Nanobody substitutions against an archaeal helix-turn-helix protein

The target is a helix-turn-helix type 11 domain-containing protein, or possibly one domain of it, from a Candidatus Aenigmatarchaeota archaeon.

Target sequence: MVVFSLDKTIKVLIALARERLTKKQKLILRYLRDNHENITVTSLVPVLSEKLNCSESAVWNNLRSLRKASLVSYGCLDSKGIPAKLTDFGEIVSRELEVRV

The binder is a nanobody, numbered sequentially along its chain and not by an antibody scheme.

Starting sequence: QVQLVESGGGLVQAGGSLRLSCAASGSTSSIVIMGWYRQAPGKERELVAAIFLGSEFTYYADSVKGRFTISRDNAKNTVYLQMNSLKPEDTAVYYCAALDRRRPRVYWGQGTQVTVSS

Predicted structure:
Amino acid sequence: MVVFSLDKTIKVLIALARERLTKKQKLILRYLRDNHENITVTSLVPVLSEKLNCSESAVWNNLRSLRKASLVSYGCLDSKGIPAKLTDFGEIVSRELEVRV
Amino acid sequence: QVQLVESGGGLVQAGGSLRLSCAASGSTSSIVIMGWYRQAPGKERELVAAIFLGSEFTYYADSVKGRFTISRDNAKNTVYLQMNSLKPEDTAVYYCAALDRRRPRVYWGQGTQVTVSS
Repeated sequence: MVVFSLDKTIKVLIALARERLTKKQKLILRYLRDNHENITVTSLVPVLSEKLNCSESAVWNNLRSLRKASLVSYGCLDSKGIPAKLTDFGEIVSRELEVRV
Repeated sequence: QVQLVESGGGLVQAGGSLRLSCAASGSTSSIVIMGWYRQAPGKERELVAAIFLGSEFTYYADSVKGRFTISRDNAKNTVYLQMNSLKPEDTAVYYCAALDRRRPRVYWGQGTQVTVSS
């Protein structure tokens, strides 16, 4: 008789999603996990640019990658007033991130 | 709701090849990862290979690296597992799996038997 462990199988996929993240992507997810304020993506990008010591263009590229991976959500091209936040999947993936300071 | 249909299993001699297919239908827009698990008699189900649908990043278990290749066809919502240089240890029921980002939740196919004889 075959017994499935749904918790084990989903945990493996979540761990895989976590392992593929770059350092910058992990830092962005950790920031969003730890800062539950309603921050617009237009306000978030300069903050992350300074915190990650990279261009705003690089921050946008990382945010687009995270959105494409369904880990974060923010407004489409009309990003003003729409908060940047973790999705349900992003919350789970970010929960135990190991990021070296 | 998502339905997954596997095909391509069968009996093959060691050293042979098989190609598994998994067609996804239904509400597939929130699926973020598709992959293959396998379960041999008396063992736990293990992840064999996975592909991220957005980036097409691929993962392989160490036991199949270099022998198995996962790929997808976006036009058909279909994921393939090309299995080369098959060994008796690869004998298992192979299950297609799809991770839905909502809740998150895994959908399963009904499985396809792969038997590799000596």

The site on the target is mostly helical. It runs from Lys8 to Leu21, with a hydrophobic face that includes Ile10, Val12, Leu13, Leu16 and Ala17, and also takes in Lys68 to Leu71, Asp88, Phe89 and Ile92.

All structures and binding effects here come from computation, not experiment. Each round makes one or more swaps in the parent, the best design so far, and is compared with it.

Round 1. Y59F in CDR2 lowers predicted affinity. The binder's Tyr59 rests against target Leu16, whereas the Phe59 variant cannot be placed reliably. Only a hydroxyl is removed, and the contacts do not explain why it matters.

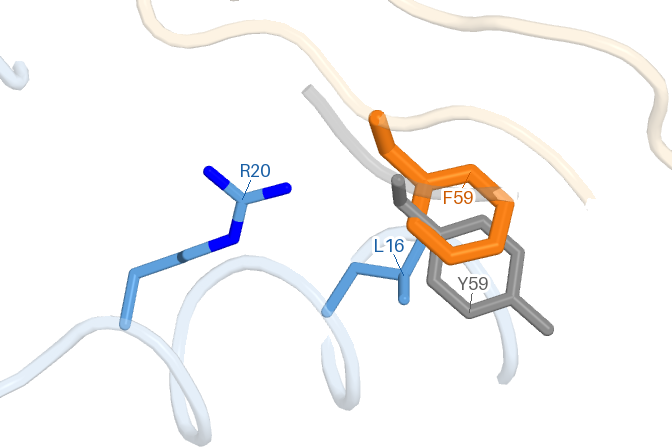
Y59F near target Leu16 and Arg20, with the old side chain gray, the new one orange and target residues blue. Throughout, dashed lines are the polar contacts of just the one model drawn; only those that persist from model to model count as bonds in the text.

Round 2. With G54N, L99R and R105Q, computed binding goes down sharply and the pose becomes uncertain. The binder's Gly54 and Arg105 only graze the target, but its Leu99 in CDR3 sits among target Ile10, Leu13 and Phe89. A charge in that greasy patch is a plausible cause, though no swap is isolated.

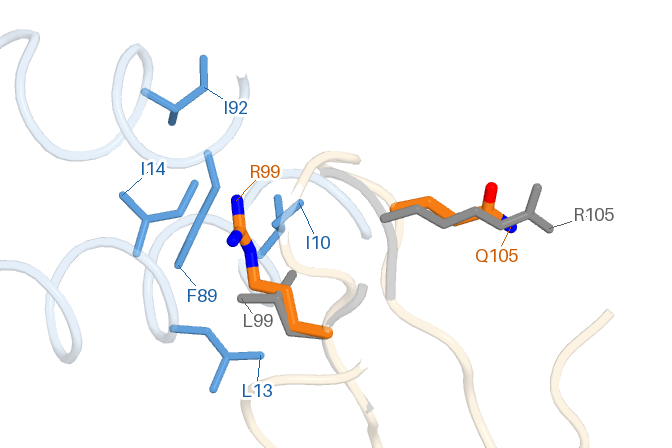
L99R and R105Q laid onto the parent's pose, near target Ile10, Leu13 and Phe89.

Round 3. S55F and F57Y in CDR2 bring a large rise in predicted affinity. The binder's Ser55 hydrogen-bonds to target Arg20, while Phe55 instead covers target Ala17, Arg20 and Ala69, probably burying more nonpolar surface. Tyr57 keeps the old ring's contact with target Arg20, and the binder's Phe52 loses its own. The pair is carried forward.

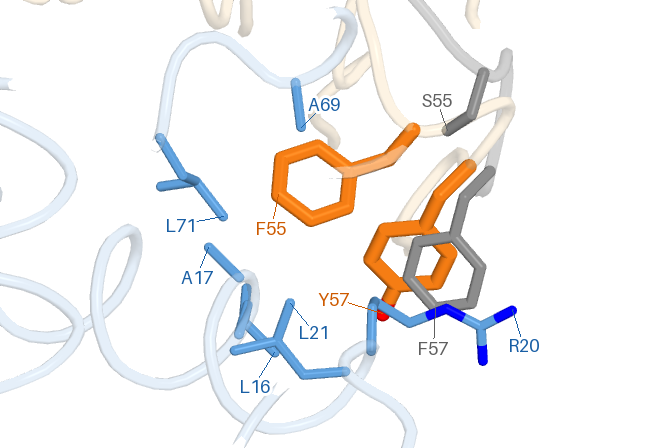
S55F and F57Y with target Ala17, Arg20 and Ala69.

Round 4. Y59V sends computed binding steeply down, leaving no dependable pose. Valine is probably too short to replace the ring of the binder's Tyr59 against target Leu16. Since phenylalanine also falls short, ring size cannot be the whole explanation.

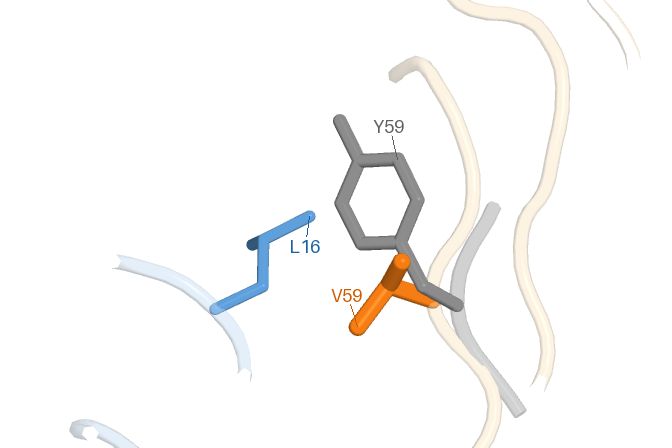
Y59V beside target Leu16.

Round 5. Predicted affinity rises with V106I in CDR3. Both side chains lie against target Ile10, and the extra carbon plausibly fills the space more snugly. The binder's Leu99 also shifts its contact toward target Ile10 and off Phe89. This variant becomes the parent.

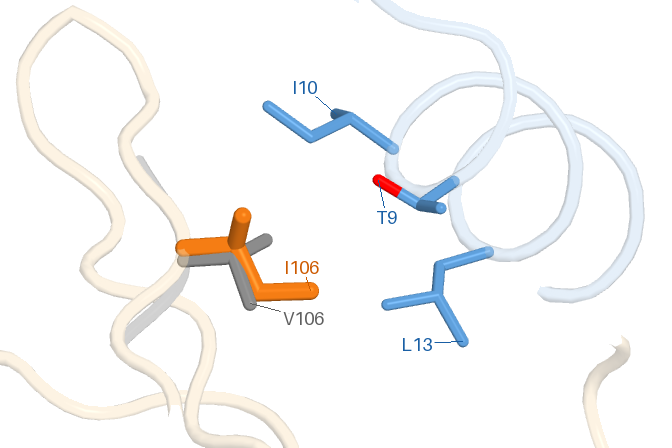
V106I with target Thr9, Ile10 and Leu13.

Round 6. L53R, P104F and R105W together make predicted affinity fall far, and the complex cannot be modelled with confidence. The binder's Leu53 and Arg105 are marginal contacts, while its Pro104 nestles against target Ile92. Replacing proline may loosen CDR3, and two large rings may crowd it, but the causes cannot be separated.

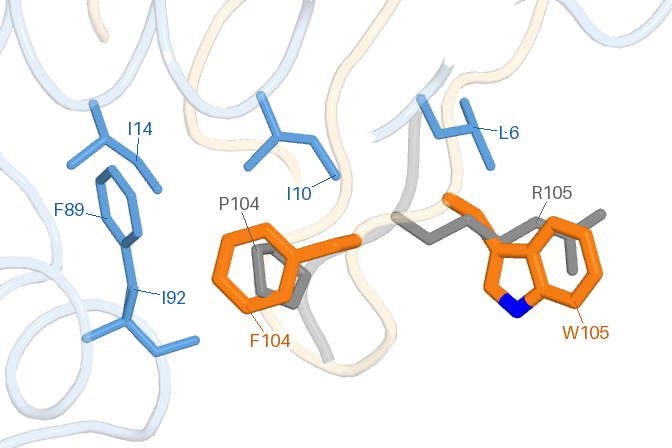
P104F and R105W near target Ile10, Phe89 and Ile92.

Round 7. When F55S restores the original serine, computed binding goes down. The hydrogen bond to target Arg20 returns, but the ring's contacts with target Ala17, Ala69 and Leu71 disappear. Elsewhere, the binder's Arg101 loses a backbone hydrogen bond to target Phe89, while its Tyr37 and Leu99 pick up target Val12 and Phe89, respectively. This single swap suggests that broad nonpolar coverage at 55 is worth more than serine's polar bond.

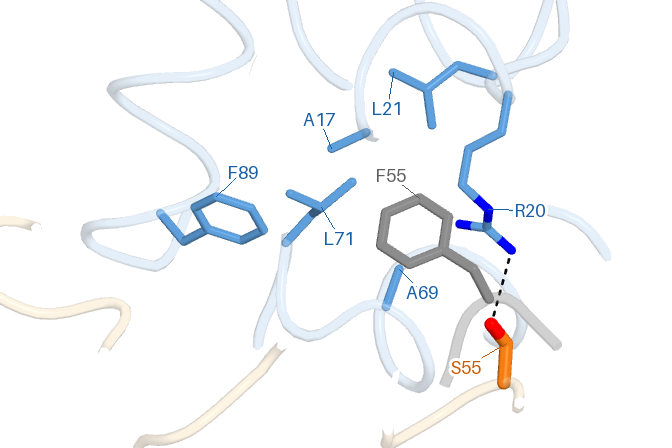
F55S with target Ala17, Arg20, Ala69 and Leu71.

Round 8. Combining F55Y, Y59L and L99R causes a large fall in predicted affinity, with no trustworthy pose. The swaps add a hydroxyl to the binder's ring at 55, remove its ring against target Leu16, and put a charge beside target Ile10 and Leu13. Any of them could contribute.

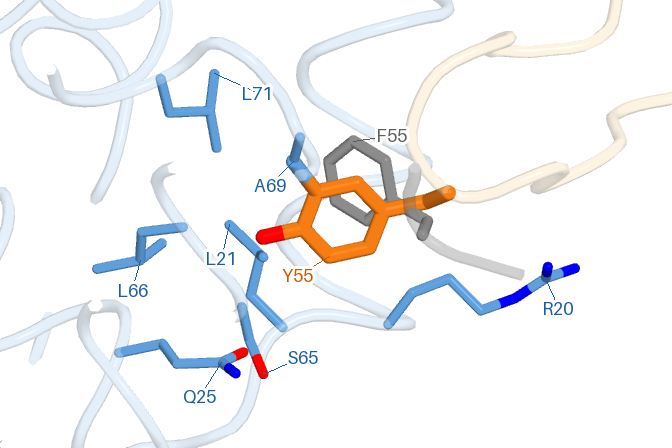
F55Y near target Arg20, Leu21, Ala69 and Leu71.

Round 9. E56D, R101G and R102N raise predicted affinity. The shorter Asp56 gives up the salt bridge between the binder's Glu56 and target Lys68. Gly101 loses arginine's packing against target Phe89 but keeps the backbone hydrogen bond to it, and Asn102, like Arg102, only brushes target Asp88. These contacts do not explain the gain, although shedding two arginines might ease repulsion from a lysine- and arginine-rich target. All three swaps pass into the parent.

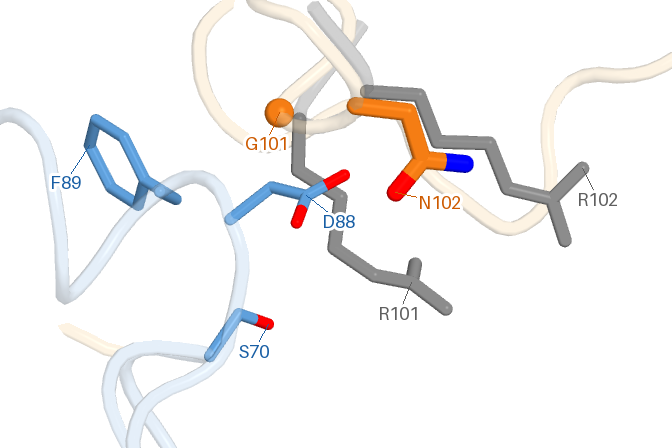
R101G and R102N with target Asp88 and Phe89.

Round 10. Computed binding goes down heavily with V32Y, G101I and P104W, and the pose is unresolved. In the parent, Val32 in CDR1 and Gly101 meet target Phe89, and Pro104 meets target Ile92. Enlarging all three may overfill this region or distort CDR3.

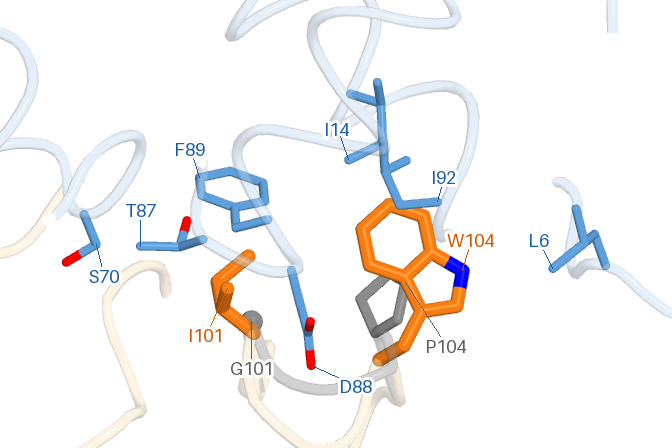
P104W and G101I laid onto the parent's pose, near target Asp88, Phe89 and Ile92.

Round 11. For F55Y with Y59F, predicted affinity falls. The binder's Tyr55 still covers target Ala17, Arg20 and Ala69 and adds a hydrogen bond to the Ala17 backbone, but no longer reaches Leu71. Its Phe59 stays against target Leu16. Because Y59F alone is unfavorable in round 1, the loss cannot be pinned on Tyr55.

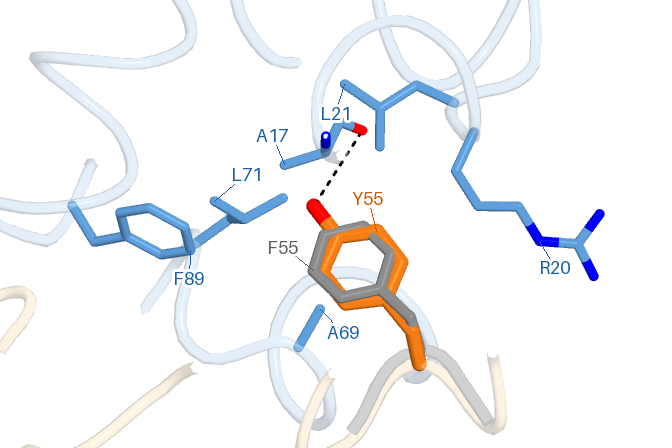
F55Y with target Ala17, Arg20, Ala69 and Leu71.

Round 12. I33L, R103K and I106R lower predicted affinity greatly, and no reliable pose emerges. The parent's Ile33 touches target Leu13, its Arg103 skims target Asp88, and its Ile106 leans on target Ile10. Putting a charge in that last hydrophobic contact is the most drastic change, but its share is unknown.

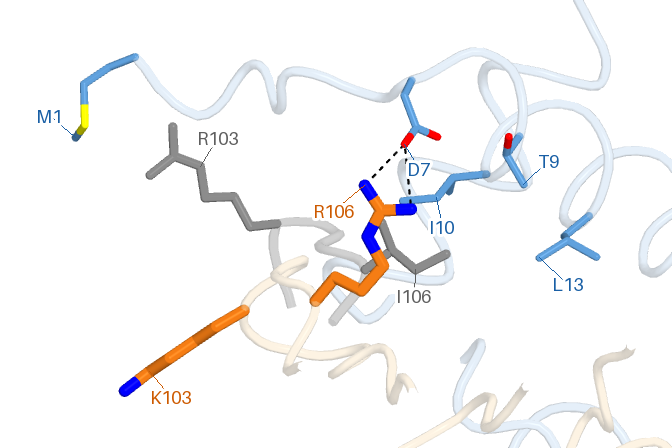
I106R and R103K near target Asp7, Thr9 and Ile10.

Round 13. With G54L, R103H and I106M, computed binding goes down by a wide margin, and the pose shifts. The binder's Leu54 presses on target Ala69, which glycine only grazes, while Met106 has no stable contact to replace isoleucine's with target Ile10. His103 remains marginal at target Asp88. The binder's Ile33 moves from target Leu13 to Thr9, and its Tyr37 trades a hydrogen bond to the Thr9 backbone for one to the side chain. Added bulk at 54 may push the nanobody out of register.

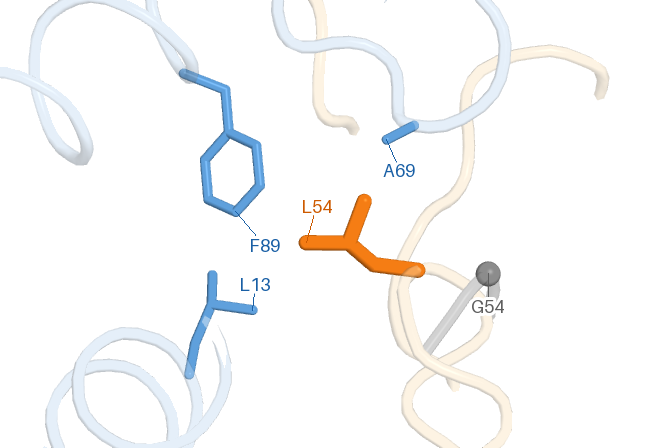
G54L with target Leu13, Ala69 and Phe89, the parent laid onto the new pose.

Round 14. Y57F leaves predicted affinity essentially unchanged, and the parent stays. Either ring lies along target Arg20, so the hydroxyl seems dispensable. Together with round 7, this points to Phe55 as the main source of the gain in round 3.

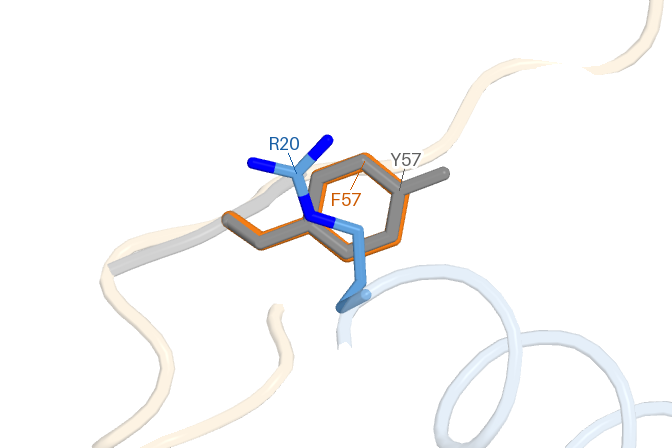
Y57F beside target Arg20.

Round 15. After F52L and L99E, predicted affinity falls steeply and the placement is uncertain. The binder loses the ring over target Leu16 and Ala17 and gains a carboxylate where Leu99 meets target Ile10 and Leu13. Both charges tried at 99 accompany large losses, consistent with a need for a nonpolar residue, though neither is tested alone.

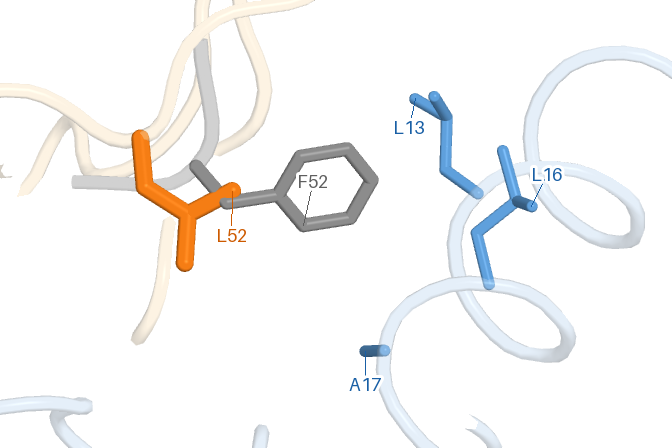
F52L laid onto the parent's pose, near target Leu13, Leu16 and Ala17.

Round 16. I33L, F52I and P104I drive computed binding far down, with a shifted pose. The binder's Ile104 adds target Ile10, Asp88 and Phe89 to proline's contact with Ile92. However, its Leu33 leaves target Leu13, and its Ile52 trades target Ala17 for Leu13. The binder's framework also loses the salt bridge from Glu44 to target Lys8 and the contact from Leu47 to target Leu13. Wider local contact apparently cannot offset these disruptions.

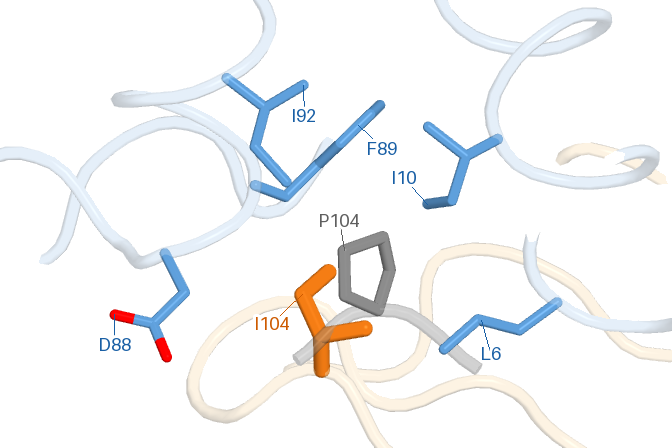
P104I with target Ile10, Asp88, Phe89 and Ile92.

Round 17. R103Y and P104K produce a large fall in predicted affinity. The binder's Tyr103 loses arginine's faint contact with target Asp88. Its Lys104 keeps target Ile92 and adds Phe4, and its Phe55 gains target Leu21. The contacts do not account for the loss, which may reflect a more flexible loop or a charge among nonpolar residues.

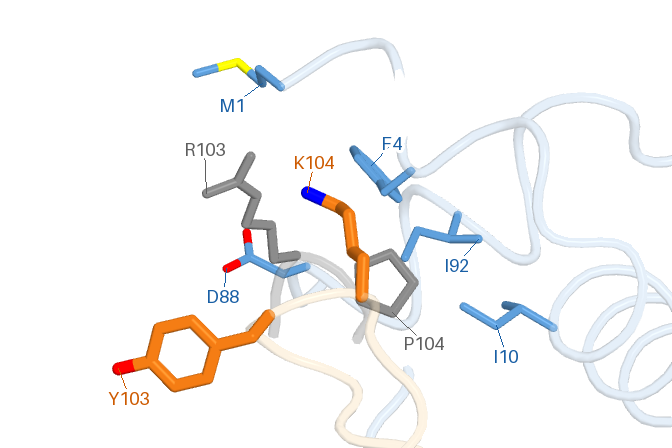
P104K and R103Y near target Phe4, Asp88 and Ile92.

The best design is that of round 9, carrying S55F, E56D, F57Y, R101G, R102N and V106I. Its predicted affinity is far above that of the start, and its interface is modelled with confidence.

Final sequence: QVQLVESGGGLVQAGGSLRLSCAASGSTSSIVIMGWYRQAPGKERELVAAIFLGFDYTYYADSVKGRFTISRDNAKNTVYLQMNSLKPEDTAVYYCAALDGNRPRIYWGQGTQVTVSS

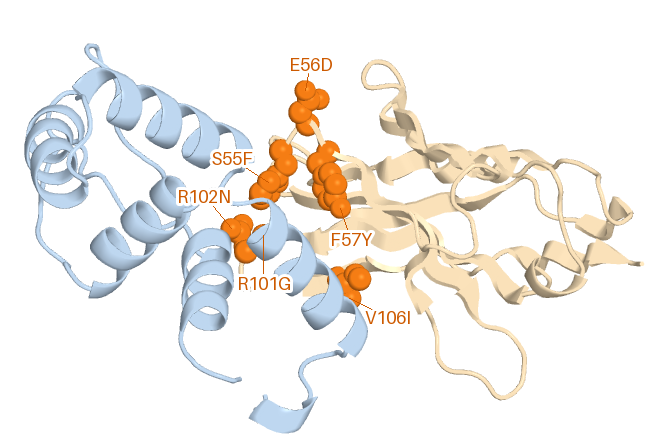
The final complex, with the target pale blue, the binder pale orange and side chains that differ from the start as orange spheres.

The predictions favor a binder that covers the target's hydrophobic helix face with closely fitting side chains. The best-supported choices are phenylalanine at 55 over target Ala17, Arg20, Ala69 and Leu71, tyrosine at 59 against target Leu16, and isoleucine at 106 against target Ile10. Either phenylalanine or tyrosine serves at 57, while glycine suffices for the backbone bond from 101 to target Phe89.

The binder's Val32, Ile33, Phe52, Leu99 and Pro104 also appear worth keeping, although they are changed only in combination. Its framework contributes through Tyr37 and Trp108 at target Thr9, Leu47 at target Val12 and Leu13, and Glu44 at target Lys8, none of them varied. The predictions disfavor serine at 55 and phenylalanine or valine at 59. Less directly, they argue against charges at 99 or 106, loss of the proline at 104, and extra bulk that displaces the binder from the helix.